The target was the bacterial phosphocarrier protein HPr: MIEREVEIINETGLHTRPGNQFVKLAKTFPCDIIVRRGETEFSAKSLLKLMKVGVSKGDHITIVCDGEKENEAIDALSNFLANLTE

The starting design was an antibody Fv: VH: QVQLVESGGGVVRPGRSLRLSCAASGFTLSDEEMNWVRQAPGKGLEWVAYIFERNIAIYYRDSVKGRFTISRDDSKNTLYLQMNSLRTEDTAVYYCARLDYILNMEPDEIEEPPVWGLGTTVTVSS VL: DIVMTQSPLSLSVTPGEPASISCRSSQSVLNDNDLSDLDWYLQKPGHSPQLLIYLASNRFSGVPDRFSGSGSGTEYTLKISRVEAEDVGVYYCMQDLNMPYTFGQGTKLEIK

Computed backbone of the complex, before any changes:
Amino acid sequence: MIEREVEIINETGLHTRPGNQFVKLAKTFPCDIIVRRGETEFSAKSLLKLMKVGVSKGDHITIVCDGEKENEAIDALSNFLANLTE
Amino acid sequence: QVQLVESGGGVVRPGRSLRLSCAASGFTLSDEEMNWVRQAPGKGLEWVAYIFERNIAIYYRDSVKGRFTISRDDSKNTLYLQMNSLRTEDTAVYYCARLDYILNMEPDEIEEPPVWGLGTTVTVSS
Amino acid sequence: DIVMTQSPLSLSVTPGEPASISCRSSQSVLNDNDLSDLDWYLQKPGHSPQLLIYLASNRFSGVPDRFSGSGSGTEYTLKISRVEAEDVGVYYCMQDLNMPYTFGQGTKLEIK
């Protein structure tokens, strides 16, 4: 199990397209991936839950990866979030 | 108008190399996840390789790992498949494809559909 | 790898009659939203594949309503209520839940 805190920096956060792409990237990894914001936790592989929570610019989230390729997953997801432009 | 056009297929002997190209128009390739899918003569579809936007994640089917390399050139809006050490079993029509689709507010409505190219033929024979 | 098994591999159908194609996965293709990451494609002779059904049961835009998809978990079905000459080709199910993405073997539909 590995976790990393990330600040959401893009104007639209994880709404609509950025959210779709985040979930798609998470789905490519075999490990369990959880997003934590405050006391709320949900699967990073669930688009509906991600859209319902509404992750926005300035939010701090924790990505938790547990299982096969957890290090690759957390690096890929962190890199994706850090380079969002929309 | 979204379009994918493959090129670079041909007839080669086993052990040789080919590079396939896939030119995209109507969207920016670096913002998309892309795939190569192949189809041997008279056979079914077989996924070959995947590249996530901005090259963050890359995957290959086991039978081509170490021989094939997926890549793209953002300045040319073009996807590539470098195929080294070709084998007779690599003979196929090769398609580039955006297999994924973007859903809007509901999961049952597609906003950005899948796109397939026309295919390019690779024949590996002695 | 998730193995996708189609049945039958070939169909010969009289125009106007129904057709049914099954697709079984070696493990569940339900995603974390309890939706099936299972798509149906048609490849007409000489053409690239085209999307018919996405997420097991949703018809893609422009697909005739004689096509329908159903199923969940490991068992999926594509139905054509009345086969027409334009429906000739090879039908594939595909899963994109897990890497590697996998297709069924294909079901060839012919008119007789």

The site lay mainly on the helices of HPr. One stretch presented the positive charges of Arg17, Lys24 and Lys27 among the polar Asn20, Gln21 and Thr28. Leu25, Ala76 and Phe80 formed a hydrophobic patch beside the second VH loop, while the segment from Ser43 to Leu48 faced the first VL loop. Antibody residues are marked VH or VL and numbered sequentially along each chain; unmarked residues belong to HPr. All structures and changes in binding described here were calculated, and none was measured.

In round 1, VH R54G + VL N33D was predicted to boost binding greatly. VL Asn33 had hydrogen-bonded to Ser46 and the backbone of Leu48; the aspartate kept both bonds and also reached the backbone of Leu47. These leucines begin a helix, where exposed backbone NH groups suit a carboxylate. VH Arg54 had only grazed Thr85, and glycine made no lasting contact. Elsewhere, VH Pro107 left Leu48 and VL Asp96 lost its salt bridge to Lys24. Helix capping was a plausible source of the gain, although neither substitution was tested alone. Both entered the working design.

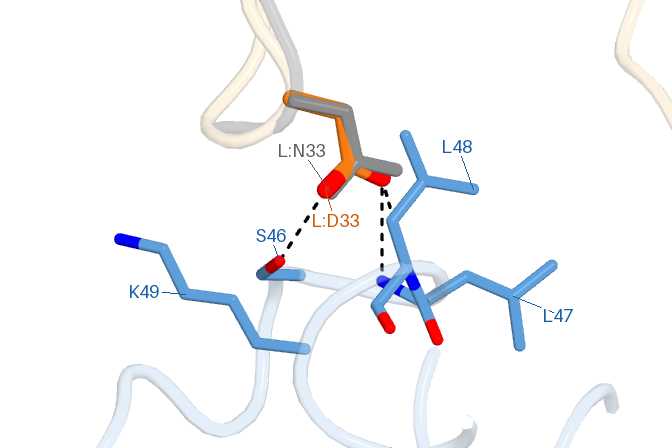
VL N33D beside HPr Ser46, Leu47, Leu48 and Lys49, with the old side chain gray, the new one orange and target residues blue. Only one of the repeated predictions is pictured each time, with dashes for its possible hydrogen bonds; the text counts only contacts that most of the models share.

Predicted affinity decreased with VH A57I in round 2. Alanine had lightly touched Leu25 and Thr28, whereas isoleucine packed against Leu25, Phe29 and Ala76. However, VH Ile56 lost Leu25, and VH Tyr59 lost a hydrogen bond to Thr28. The larger side chain may have gained its contacts by displacing well-placed neighbors, and it was not kept.

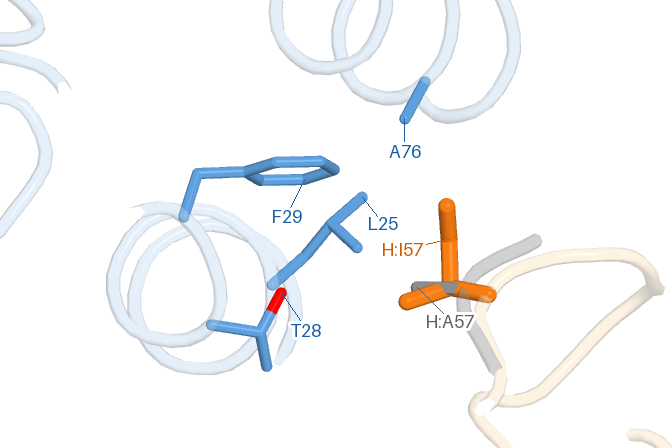
VH A57I with HPr Leu25, Thr28, Phe29 and Ala76.

Round 3 introduced VH G54R + VH E111I, which was predicted to be beneficial. Neither old residue had held a stable contact, and the new ones only brushed Asn83 and Thr16, respectively. Packing appeared elsewhere, between VH Glu53 and Phe80, VH Ile56 and Asn79, and VH Ile102 and Arg17. The effect may therefore have come through loop positioning, though it could not be assigned to either substitution. Both were carried forward, restoring the original VH Arg54.

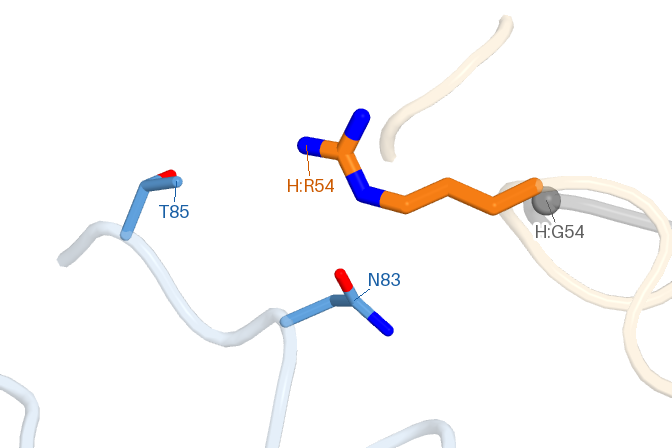
VH G54R with HPr Asn83 and Thr85.

The round 4 variant, VH E33K + VH Y50R, was predicted to bind much more weakly. VH Glu33 had formed a salt bridge with Lys24; lysine still lay against that residue and bonded to the Gln21 backbone, but the bridge was gone. VH Arg50 gave up the tyrosine's packing on Thr28 and grazed Lys24. Nearby, VH Phe52 lost Gln21 and Phe80. Bringing two positive charges toward Lys24 probably disturbed this region, and the pair was dropped.

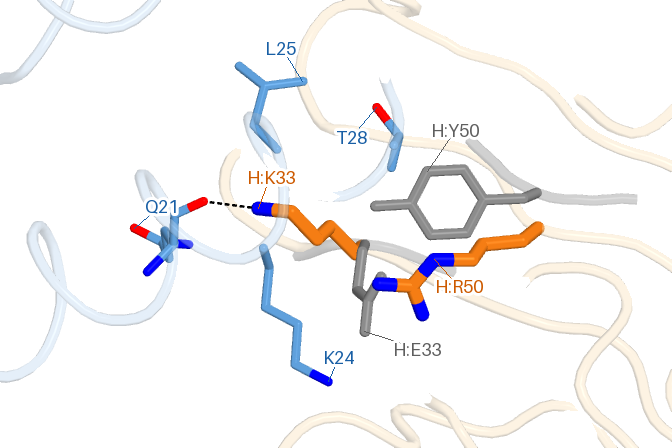
VH E33K + VH Y50R with HPr Gln21, Lys24, Leu25 and Thr28.

VH E53R + VH Y59F, in round 5, was predicted to be neutral. Arginine preserved the glutamate's contacts with Gln21 and Phe80 and added a salt bridge to Glu86, but approached the like charge of Arg17. Phenylalanine still rested on Thr28, without the hydrogen bonds of the tyrosine hydroxyl. Gains and losses may have cancelled, and the working design stood.

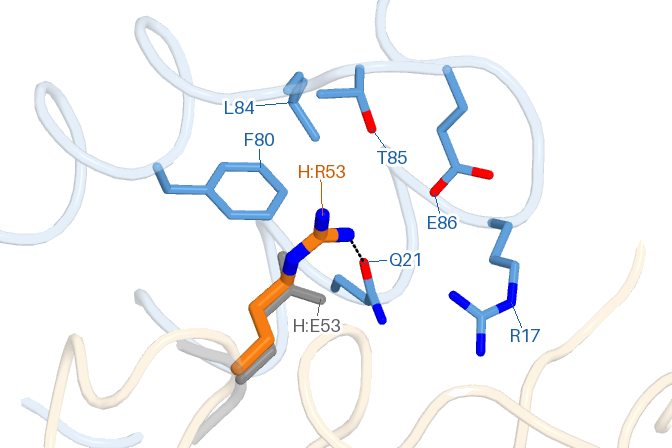
VH E53R with HPr Arg17, Gln21, Phe80 and Glu86.

In round 6, VL L97H left predicted affinity about the same and was not adopted. Both side chains made only glancing contact with Lys27, consistent with a peripheral position.

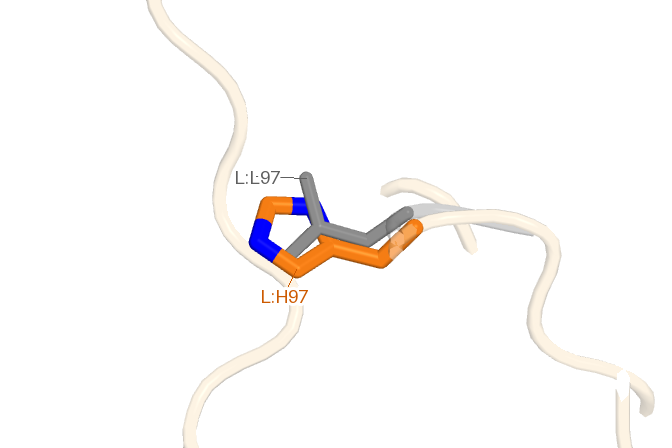
VL L97H, with no HPr residue near enough to be drawn.

Predicted affinity increased with VH E33N in round 7. The glutamate's packing and salt bridge with Lys24 gave way to a hydrogen bond from asparagine to Gln21. VH Phe52 now packed against Lys24 and VH Glu53 paired with Arg17, although VH Tyr50 and VH Ile56 lost packing on Thr28 and Asn79, respectively. A partly buried carboxylate must shed water, and the salt bridge may not have repaid that cost; a neutral amide is cheaper to bury. The substitution joined the working design.

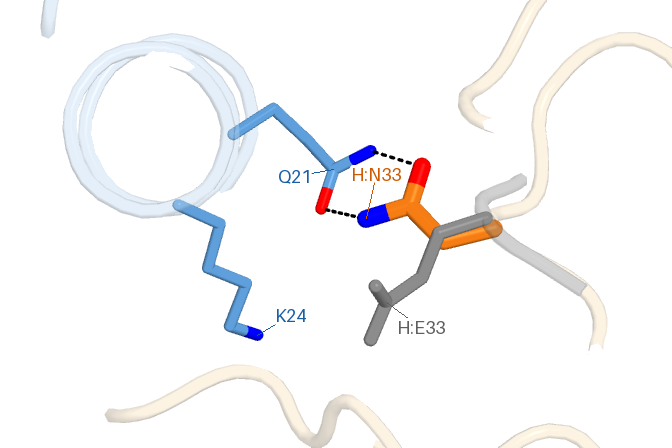
VH E33N with HPr Gln21 and Lys24.

Round 8 tested VH D100W, which was predicted to diminish binding. Aspartate had packed against Lys24, but tryptophan scarcely reached it. Further along the loop, VH Met105 lost Thr16 and VH Pro107 lost Leu47, suggesting that the bulky ring shifted the loop. Aspartate was retained.

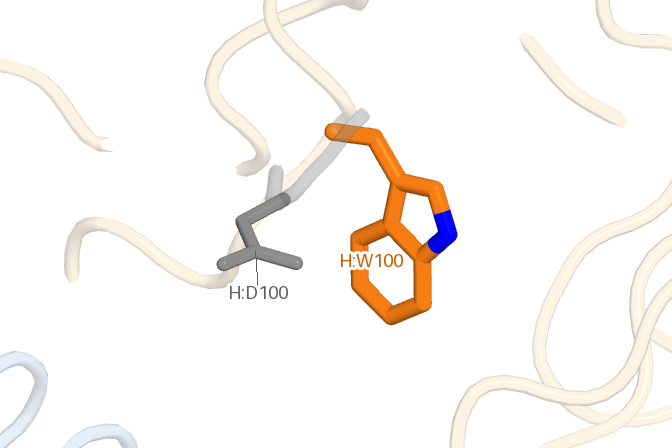
VH D100W, with the old binder laid onto the new pose and no HPr residue near enough to be drawn.

In round 9, VH Y50S + VL M99Y was predicted to be deleterious. Serine lost the light touch of VH Tyr50 on Thr28, while VL Tyr99 packed on Thr28 as methionine had. VH Asn33 lost its bond to Gln21, and VH Phe52 exchanged Gln21 and Lys24 for Thr28. The VH Tyr50 ring may have braced these neighbors, or the new VL ring may have crowded them. Neither substitution was kept.

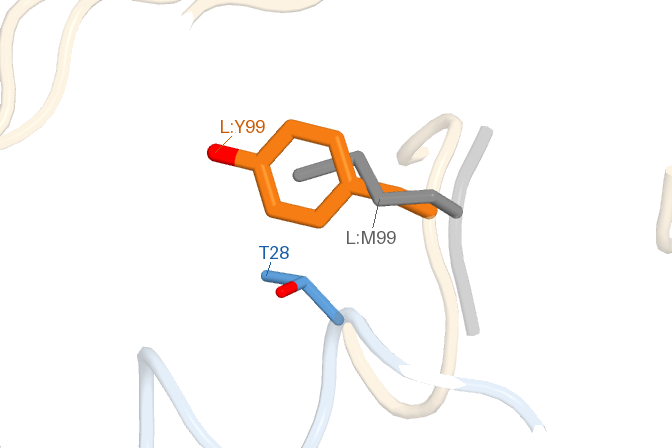
VL M99Y with HPr Thr28.

VL D32S was predicted to be neutral in round 10. Serine stayed against Lys45 and Ser46 but lost the aspartate's hydrogen bond and packing with Ser43, which apparently contributed little. The working design was unchanged.

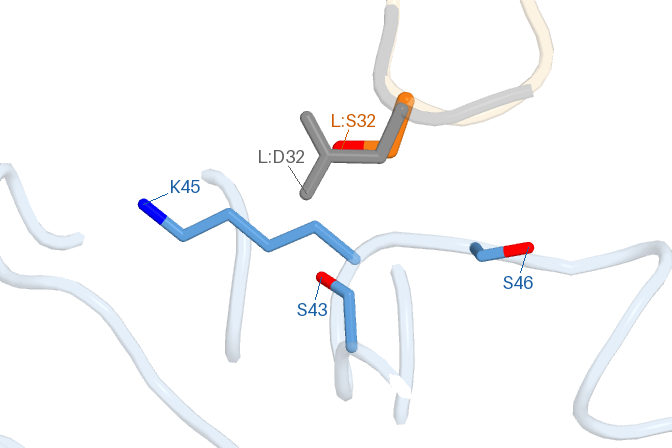
VL D32S with HPr Ser43, Lys45 and Ser46.

With VH E32Y + VH D100R in round 11, predicted affinity decreased. Tyrosine replaced a salt bridge to Arg17 with simple packing, and arginine lost the aspartate's contact with Lys24. Some packing formed elsewhere, but VH Ile102 came away from Arg17 and Asn20, and VH Leu103 from Leu47. Removing two acids opposite a basic surface was a likely cause, though their shares were unresolved. The pair was discarded.

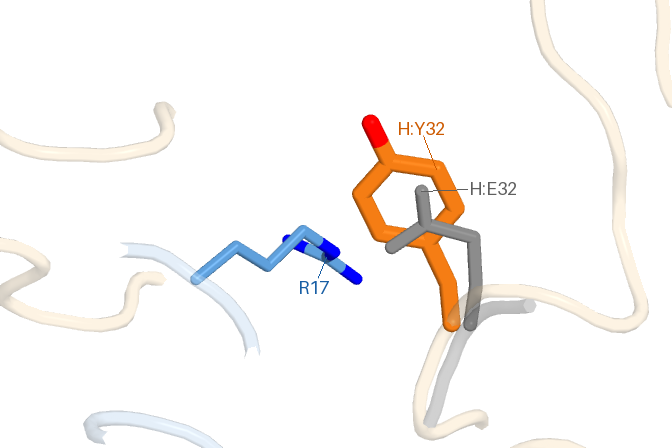
VH E32Y with HPr Arg17.

Round 12, VH D31E, brought no appreciable change in predicted affinity. Both residues bonded to Arg17 through their own backbone, an interaction that need not depend on side-chain length. Aspartate stayed.

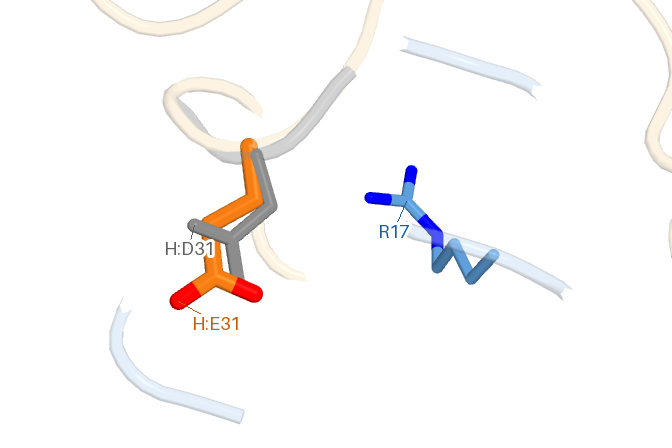
VH D31E with HPr Arg17.

VL V29L + VL L30V was predicted to be neutral in round 13. Neither position held a persistent contact with HPr before or after. VH Tyr50 regained its packing on Thr28 without evident benefit, and the pair was set aside.

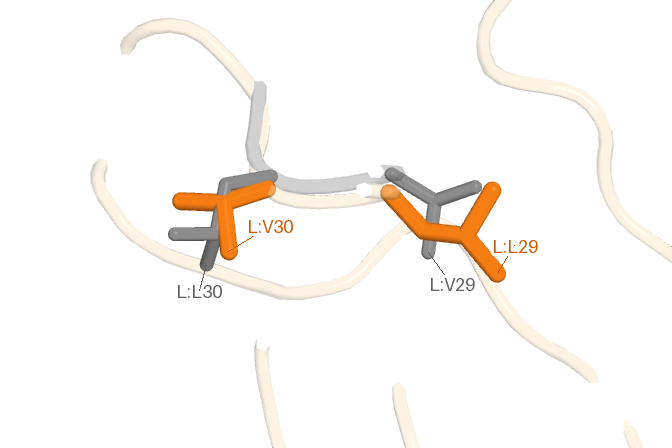
VL V29L + VL L30V, with no HPr residue near enough to be drawn.

In round 14, the VH N33D variant was predicted to bind more weakly. Aspartate kept the hydrogen bond to Gln21 and VH Tyr50 gained packing on Thr28, so the contacts did not explain the decline. Because aspartate and asparagine are nearly the same shape, charge was the likely cause, in keeping with the earlier advantage of asparagine over glutamate. Asparagine was retained.

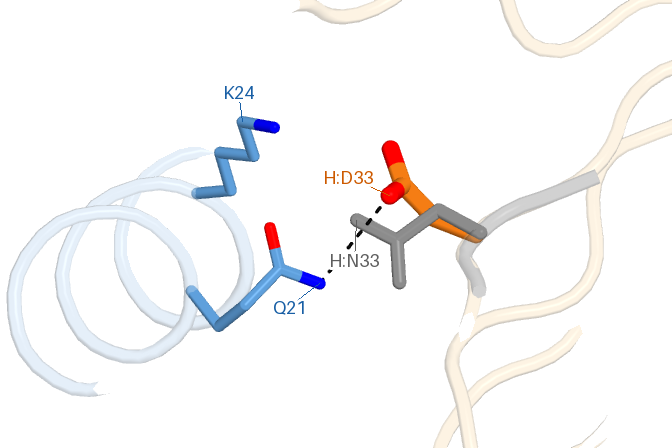
VH N33D with HPr Gln21 and Lys24.

Round 15 combined VH E53R + VH Y101Q, and predicted affinity was essentially unchanged. Arginine gave up the glutamate's bonds to Arg17 and Gln21 and its packing on Phe80. It instead lay against Gln21 and paired with Glu86, close to the positive Arg17. Glutamine lost the backbone hydrogen bond from VH Tyr101 to Lys24 and only skimmed Asn20, while VH Met105 and VH Pro107 shed some packing. The new salt bridge may have offset these losses. The pair was not adopted.

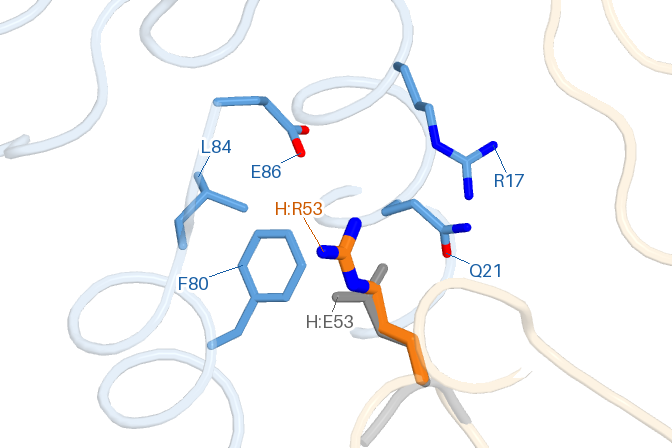
VH E53R with HPr Arg17, Gln21, Phe80, Leu84 and Glu86.

The best design overall was that of round 7, which differed from the start by VH E33N + VH E111I + VL N33D and was predicted to bind far more tightly: VH: QVQLVESGGGVVRPGRSLRLSCAASGFTLSDENMNWVRQAPGKGLEWVAYIFERNIAIYYRDSVKGRFTISRDDSKNTLYLQMNSLRTEDTAVYYCARLDYILNMEPDEIIEPPVWGLGTTVTVSS VL: DIVMTQSPLSLSVTPGEPASISCRSSQSVLNDDDLSDLDWYLQKPGHSPQLLIYLASNRFSGVPDRFSGSGSGTEYTLKISRVEAEDVGVYYCMQDLNMPYTFGQGTKLEIK

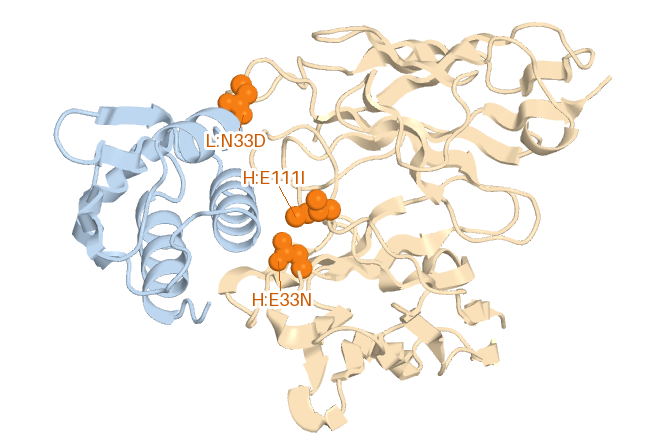
The final complex, with HPr pale blue, the antibody pale orange and the side chains that differ from the start as orange spheres.

The predictions favored a binder that met the basic face of HPr with well-placed acids: VH Glu32 and VH Glu112 at Arg17, VH Asp100 beside Lys24, and VL Asp37 at Lys27. At VH position 33, however, a neutral amide directed at Gln21 was preferred to either acid. At VL position 33, the favored designs placed a short carboxylate against Ser46 and the backbone of Leu47 and Leu48.

In the modelled interface, VH Phe52 and VH Ile56 covered the Leu25 and Phe80 patch, while VH Leu103, VH Met105 and VH Pro107 supplied nonpolar surface to Leu47, Leu48 and Met51; these positions were never varied. VH positions 31 and 53 and VL positions 29, 30, 32 and 97 tolerated the replacements tried. The predictions argued against extra bulk at VH positions 57 and 100, against combinations that brought positive charge toward Lys24, and against new contacts gained at the expense of established neighbors.